# Designing a minibinder for an ABC transporter ATP-binding protein

The target is an ABC transporter ATP-binding protein from the Bacillus subtilis group.

Target sequence: MSFSLKPGTVTALVGPSGAGKTTIFSLLERLYEPKSGGIFLNNKLISEYELQEWRKQIGYVTQETPIIDGTILDNILYGTKGDFTKEQIDSVLERTYLKKDVGGFSKGIYTEVGEKGMKLSAGQRQRIAIARVILRDPKLLLLDEATSNLDSYSEEIIKKTLDYLMGEKTSLVIAHRLSTILSADNIIILENGRVSGSGTHKDLYEMHPLYKRLVDIQFDLSEVK

Starting binder: SPRRAWRSFINSLVNAQEKIKKIFSNPEEFEKVDLDEFMKDLDETFEKEAEKLEGTEYYETFKDLAEEFKRRVRENYEIEKERRRREREQ

This is the structural model for those sequences.
Amino acid sequence: MSFSLKPGTVTALVGPSGAGKTTIFSLLERLYEPKSGGIFLNNKLISEYELQEWRKQIGYVTQETPIIDGTILDNILYGTKGDFTKEQIDSVLERTYLKKDVGGFSKGIYTEVGEKGMKLSAGQRQRIAIARVILRDPKLLLLDEATSNLDSYSEEIIKKTLDYLMGEKTSLVIAHRLSTILSADNIIILENGRVSGSGTHKDLYEMHPLYKRLVDIQFDLSEVK
Amino acid sequence: SPRRAWRSFINSLVNAQEKIKKIFSNPEEFEKVDLDEFMKDLDETFEKEAEKLEGTEYYETFKDLAEEFKRRVRENYEIEKERRRREREQ
């Protein structure tokens, strides 16, 4: 299968379960090597980059976010190497909608969390993971949009936070929600490990039967369930 | 920016879809809904989004999606209304 990511655009991966969407993420993280072909950045095979330098350029956001023992600040700074000003930390808290949550804690960002500290909600944990990625400022974002176990309020906040993170960055998103698919600059349809179509919503809706079906299902106004 | 305006419209569309789905799935809310008022509020929202999207590459797709969504809402309202009327006649 072959496709490319245009810098500064959001590309949505769409397709049925088992089509190879997560395999693409694993290959980009270099957990596995491709059987054939290659993955290139700036006309250079990604295998030619030092592994840690390559992974440093990728921001990976998933639903499952480990929280380390330590403060909220420790978790936000986890995996970064910069000195960040108070203004930068405050900005990240505002952009991830964590500032109000943290403001309610008596110790603020120094509140202990993890196994023996305060328990964070799933939405709070995910927003901390997004804060880490904002501070690291990677060249490529890999986003897996699985949010099925969050309430409606948490989903809305996560969506807003992800929209800010994506901004003008190059992003590849495993898309499940209509809003994500329609908002993408380019859409790639995967079937059986192959690209079966690519383009804009308008083109694919008219010309790609599987894509049309996937969108129509999500536009369905009939009963939930 | 044009992209931000586009995302704003998409969010408004999806929020409206979620709201109407809840109404159609709840018999009490369905009986209370004033569809013409809902559609008027939706038109006002979409008109504000249209002002931001005019002249952008998104404008034609915006018009197509807005009209298709409104058509589906009215069509599904009539289907659900007829289904409930038949249930009462039994």
């Amino acid at each position: 299968m072959s496709f490319s990511l245009k810098p500064g655009t959001v590309t949505a991966l769409v397709g049925p379960s088992g089509a190879g969407k997560t395999t693409i993420f694993s290959l980009l993280e270099r957990l596995y090597e491709p059987k054939s072909g290659g993955i290139f950045l700036n006309n250079k095979l990604i295998s030619e980059y030092e592994l840690q330098e390559w992974r440093k350029q990728i921001g990976y956001v998933t639903q499952e976010t480990p929280i380390i023992d330590g403060t909220i600040l420790d978790n936000i700074l986890y995996g970064t190497k910069g000195d960040f000003t108070k203004e930068q930390i405050d900005s990240v808290l505002e952009r991830t909608y964590l500032k109000k949550d943290v403001g309610g804690f008596s110790k603020g960002i120094y509140t202990e969390v993890g196994e023996k500290g305060m328990k964070l909600s799933a939405g709070q944990r995910q927003r901390i993971a997004i804060a880490r990625v904002i501070l690291r400022d990677p060249k490529l974002l890999l986003l897996d949009e699985a949010t099925s176990n969050l309430d409606s309020y948490s989903e809305e906040i996560i969506k807003k936070t992800l929209d800010y993170l994506m901004g003008e960055k190059t992003s590849l998103v495993i898309a499940h929600r209509l809003s994500t698919i329609l908002s993408a600059d380019n859409i790639i349809i995967l079937e059986n490990g192959r690209v079966s179509g690519s383009g804009t919503h308008k083109d694919l809706y008219e010309m790609h039967p599987l894509y049309k079906r996937l969108v129509d299902i999500q536009f369905d106004l009939s009963e939930v369930k | 920016s044009p992209r931000r305006a586009w995302r704003s419209f998409i969010n408004s569309l999806v929020n409206a879809q979620e709201k109407i789905k809840k109404i159609f799935s709840n018999p009490e809310e369905f009986e209370k809904v004033d569809l013409d008022e809902f559609m008027k509020d939706l038109d006002e929202t979409f008109e504000k989004e249209a002002e931001k999207l005019e002249g952008t590459e998104y404008y034609e797709t915006f018009k197509d999606l807005a009209e298709e969504f409104k058509r589906r809402v009215r069509e599904n309202y009539e289907i659900e209304k007829e289904r409930r009327r038949r249930e009462r006649e039994q």

Every structure and every effect on binding described here is a computed prediction, not a measurement.

## Helix 1 and the target's hydrophobic side chains

Q: What does W6->T + L13->V, both in the binder's helix 1, do to the starting design?

A: The pair is expected to hurt, so the starting design remains the parent sequence. Binder W6 hydrogen-bonds to the backbone of target L182, and binder L13 rests against target F219. Smaller side chains may cover these spots less well, but the variant cannot be placed reliably, and neither substitution can be singled out.

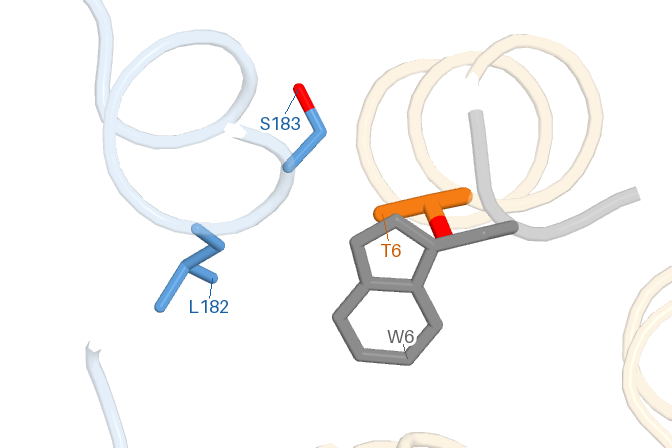
W6->T near target L182 and S183, with the old side chain in gray, the new one in orange and target residues in blue. Throughout, dashed lines are the polar contacts of just the one model drawn; the text follows the consensus of the predictions, so the two can differ.

Q: How does the binder fare with I10->V + P27->E, in helices 1 and 2?

A: Little change is expected, and neither is kept. Valine is one carbon smaller than isoleucine yet still meets target S179 and L182, while position 27 has no lasting contact either way. Elsewhere, binder F24 picks up target L221 as binder L65 loses target F219.

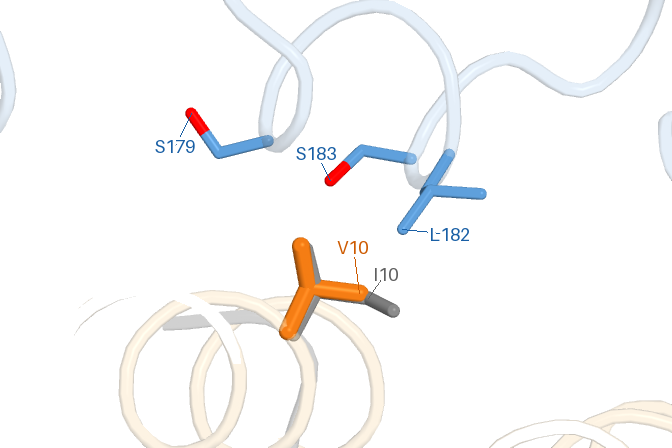
I10->V beside target S179, L182 and S183.

Q: What about a larger aromatic ring in helix 1, F24->W?

A: Predicted binding stays about level, so the parent sequence stands. Binder F24 only grazes target L221, and tryptophan finds no consistent contact despite its size.

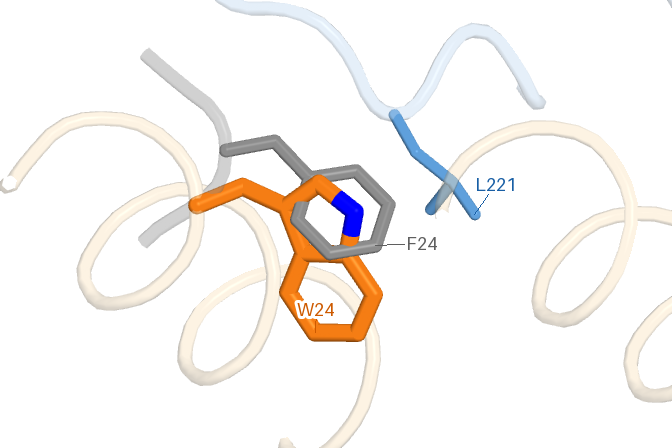
F24->W near target L221.

Q: What happens with L13->V + R83->N, in helices 1 and 4?

A: This variant is expected to be roughly neutral and is set aside. In the parent sequence, L13 touches target F219 and R83 has no stable partner on the target; the new contacts are too uncertain to describe. The result hints that W6->T was the costlier substitution earlier, though neither variant tests L13->V alone.

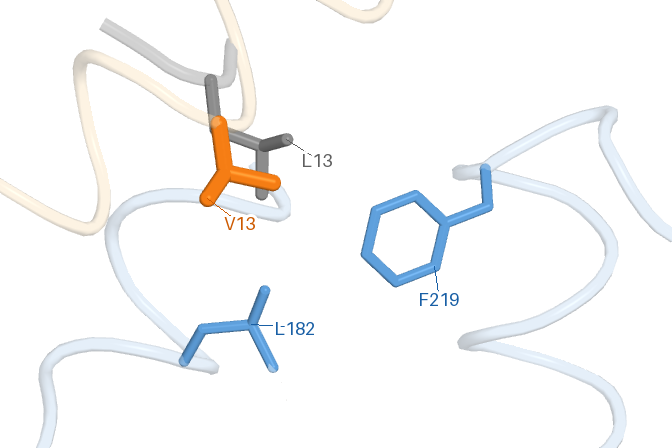
L13->V with target L182 and F219.

Q: What follows from W6->H + V14->L, both in helix 1?

A: Together they are expected to help, and the variant becomes the parent sequence. Histidine preserves the hydrogen bond to the backbone of target L182 and also lies against target S183. Leucine, longer than valine, reaches target L178 as well as S179. Either fit could contribute.

Helix 4 changes its contacts too. Binder Y58 gains a hydrogen bond to target D185, binder D64 meets target K202 and binder F69 meets target L221, while binder L65 leaves target F219.

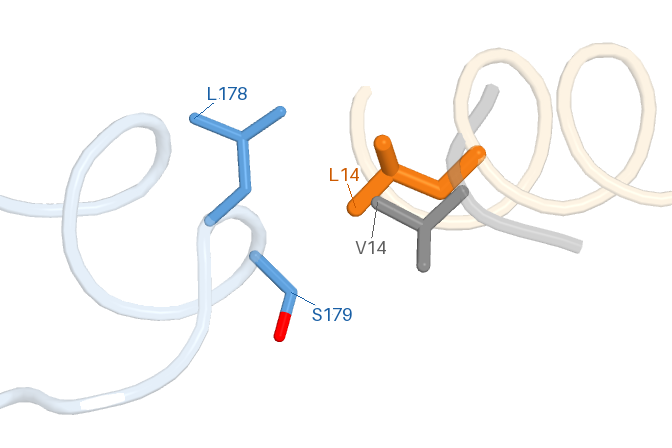
V14->L beside target L178 and S179.

## The target's loop around L221 and its helix around L182

Q: Does K21->R in helix 1 matter?

A: It is expected to make little difference and is not adopted. Binder K21 lies along target L221, whereas arginine hydrogen-bonds to the backbone of target Q218 and D220. Exchanging nonpolar contact for polar bonds appears to be an even trade here.

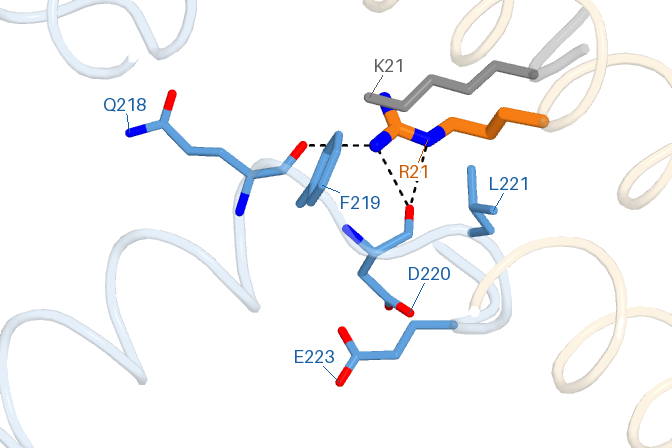
K21->R with target Q218, F219, D220, L221 and E223.

Q: What do two methionines in helix 4, E68->M + N76->M, do?

A: They are expected to hurt badly, and the parent sequence is retained. Binder E68 brushes target H201, Y205 and F219, while binder N76 touches target L221 and hydrogen-bonds to the backbone of target S222. Methionine is a poor hydrogen-bonding partner, so lost polarity is a plausible cause. However, the variant has no dependable modelled placement, and either substitution could be responsible.

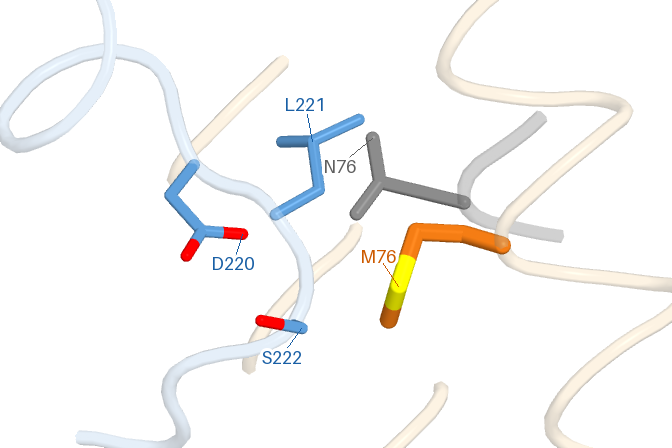
N76->M near target D220, L221 and S222.

Q: What does I10->V do alone, in helix 1 of the current parent sequence?

A: Here it is expected to help, and it is carried forward. Position 10 touches target S179 and L182 both before and after. The gains lie elsewhere: binder R3 settles against target E168, and binder Q17 hydrogen-bonds to the backbone of target D220.

The smaller side chain may let the helix sit differently. Since it was neutral alongside P27->E in the starting design, its value seems to depend on the rest of the sequence.

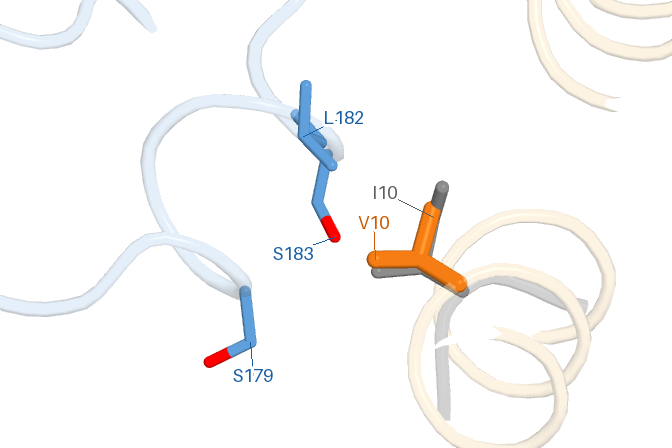
I10->V with target S179, L182 and S183.

Q: How does N76->R in helix 4 turn out?

A: Arginine is expected to help and joins the parent sequence. Asparagine touches target L221 and bonds to the backbone of target S222; arginine lies against both and hydrogen-bonds to S222. Its long stem and polar tip probably suit a loop that offers hydrophobic and polar groups side by side.

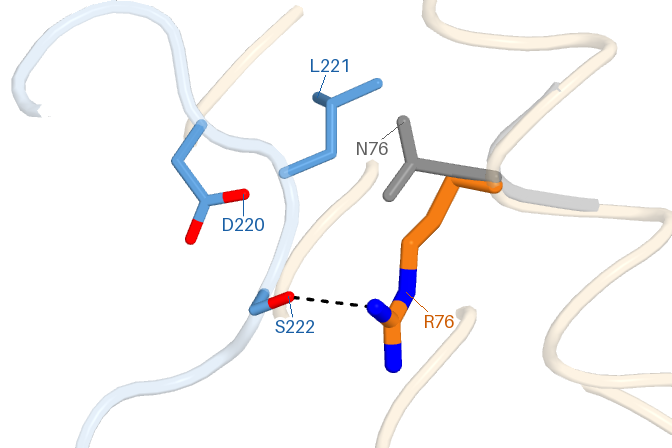
N76->R beside target D220, L221 and S222.

## Helix 3 and the edges of the interface

Q: What is the effect of F38->L in helix 3?

A: No real shift in binding is predicted, so F38 stays. Neither side chain makes sustained contact with the target.

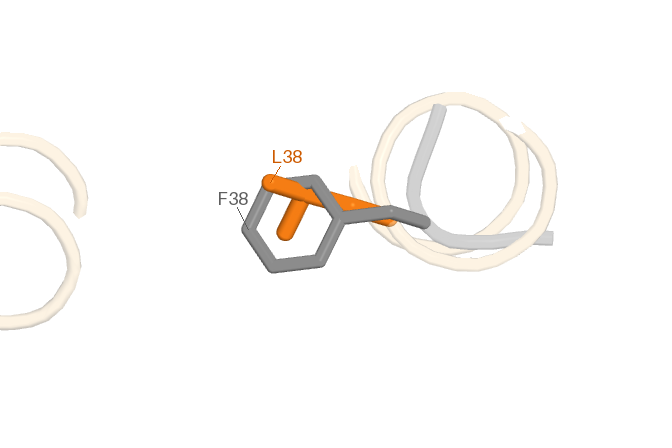
F38->L, with no target residue close enough to draw.

Q: And S25->A + A50->R, in helices 1 and 3?

A: This combination is expected to help, and both substitutions enter the parent sequence. Binder S25 rests on target E223, which alanine only skims, and position 50 has no regular contact before or after. Binder R72 gains a hydrogen bond to the backbone of target F219, but the contacts at the substituted positions do not explain the improvement.

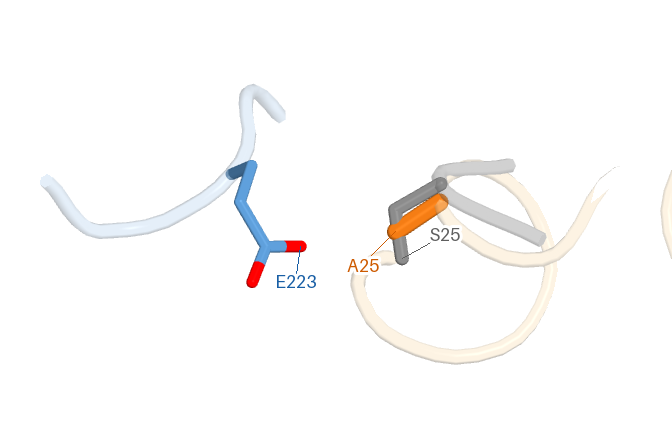
S25->A near target E223.

Q: What comes of removing a charge from helix 1 with R4->M?

A: Binding is expected to be much the same, and R4 is retained. Both side chains make only glancing contact with target D163. Binder R72 loses its bond to the backbone of target F219 at no clear cost.

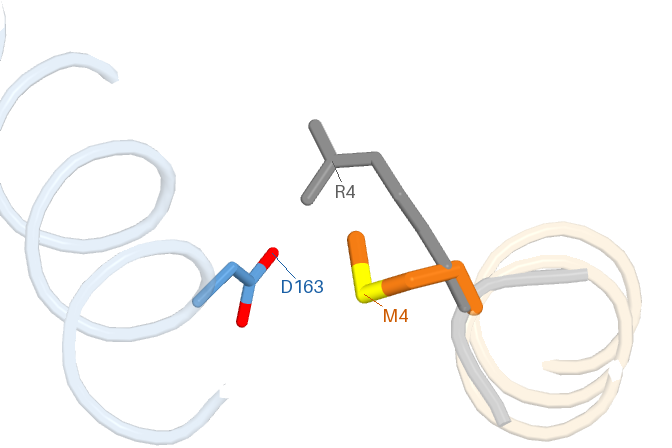
R4->M near target D163.

Q: What about adding a charge to helix 3 with T45->E?

A: The expected effect is negligible, leaving the parent sequence unchanged. Neither residue engages the target steadily. The bond from binder R72 to the backbone of target F219 disappears here too, suggesting that it is not decisive.

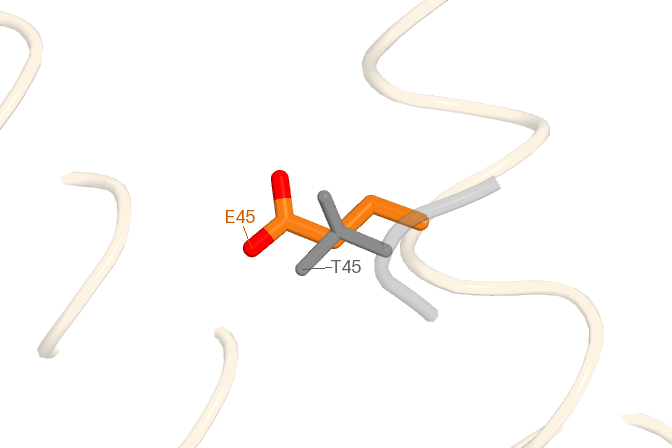
T45->E, with no target residue near enough to show.

## Around target F219, D185 and D163

Q: How does the binder respond to L13->F + Y58->W, in helices 1 and 4?

A: These substitutions are expected to hurt severely and are dropped. In the parent sequence, L13 sits against target F219 and Y58 hydrogen-bonds to target D185. Larger side chains might crowd the interface, and tryptophan lacks tyrosine's hydroxyl. Both explanations are tentative, because the variant's position on the target is unresolved.

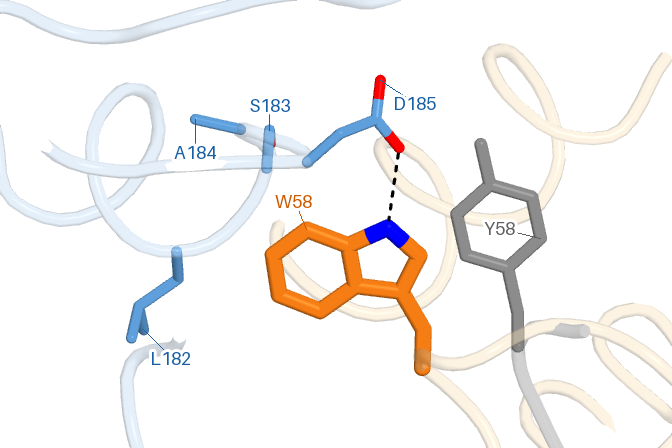
Y58->W near target L182, S183, A184 and D185.

Q: What does R4->H in helix 1 do?

A: It is expected neither to help nor to hurt appreciably, and it is not kept. Histidine gives up arginine's faint contact with target D163. Binder S1 loses its hydrogen bond to target E168, binder R3 its packing on that residue, and binder R72 its bond to the backbone of target F219. These contacts therefore seem dispensable.

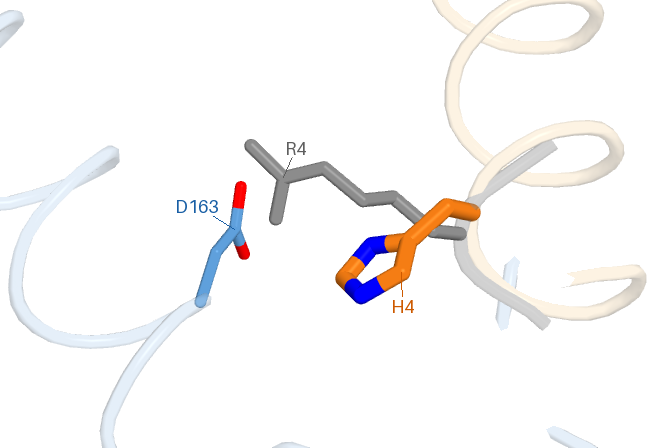
R4->H near target D163.

## The whole interface

The best design carries W6->H + I10->V + V14->L + S25->A + A50->R + N76->R. It is predicted to bind far better than the starting design, and its interface is modelled with confidence.

Final binder: SPRRAHRSFVNSLLNAQEKIKKIFANPEEFEKVDLDEFMKDLDETFEKEREKLEGTEYYETFKDLAEEFKRRVRERYEIEKERRRREREQ

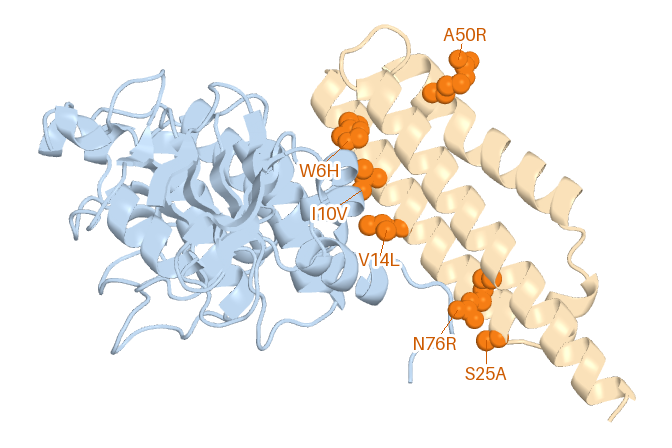
The final complex, with the target in pale blue, the binder in pale orange and side chains that differ from the start as orange spheres.

The predictions favor a binder whose helices 1 and 4 cover two hydrophobic patches. At target L178, S179, L182 and S183, they favor histidine at binder position 6 together with leucine at 14 and, in that setting, a compact valine at 10. On the target's loop, F219 is covered by binder L13, L14, Q17, E68, F69 and R72, and target L221 by binder Q17, I20, K21, V73 and R76.

Around these patches, the favored side chains are polar. Binder Q17 bonds to the loop's backbone, and in the final complex binder R76 forms a salt bridge with target D220. Binder R3, R7 and R72 pair with target D185, D163 and D216 respectively, and binder D64 with target K202. Binder Y58 and E68 hydrogen-bond to target D185 and H201.

The predictions disfavor three paired changes to the binder: shrinking positions 6 and 13 to threonine and valine, putting methionines at 68 and 76, and enlarging 13 and 58 to phenylalanine and tryptophan. Single substitutions at positions with little target contact, such as 4, 24, 38 and 45, are expected to offer little.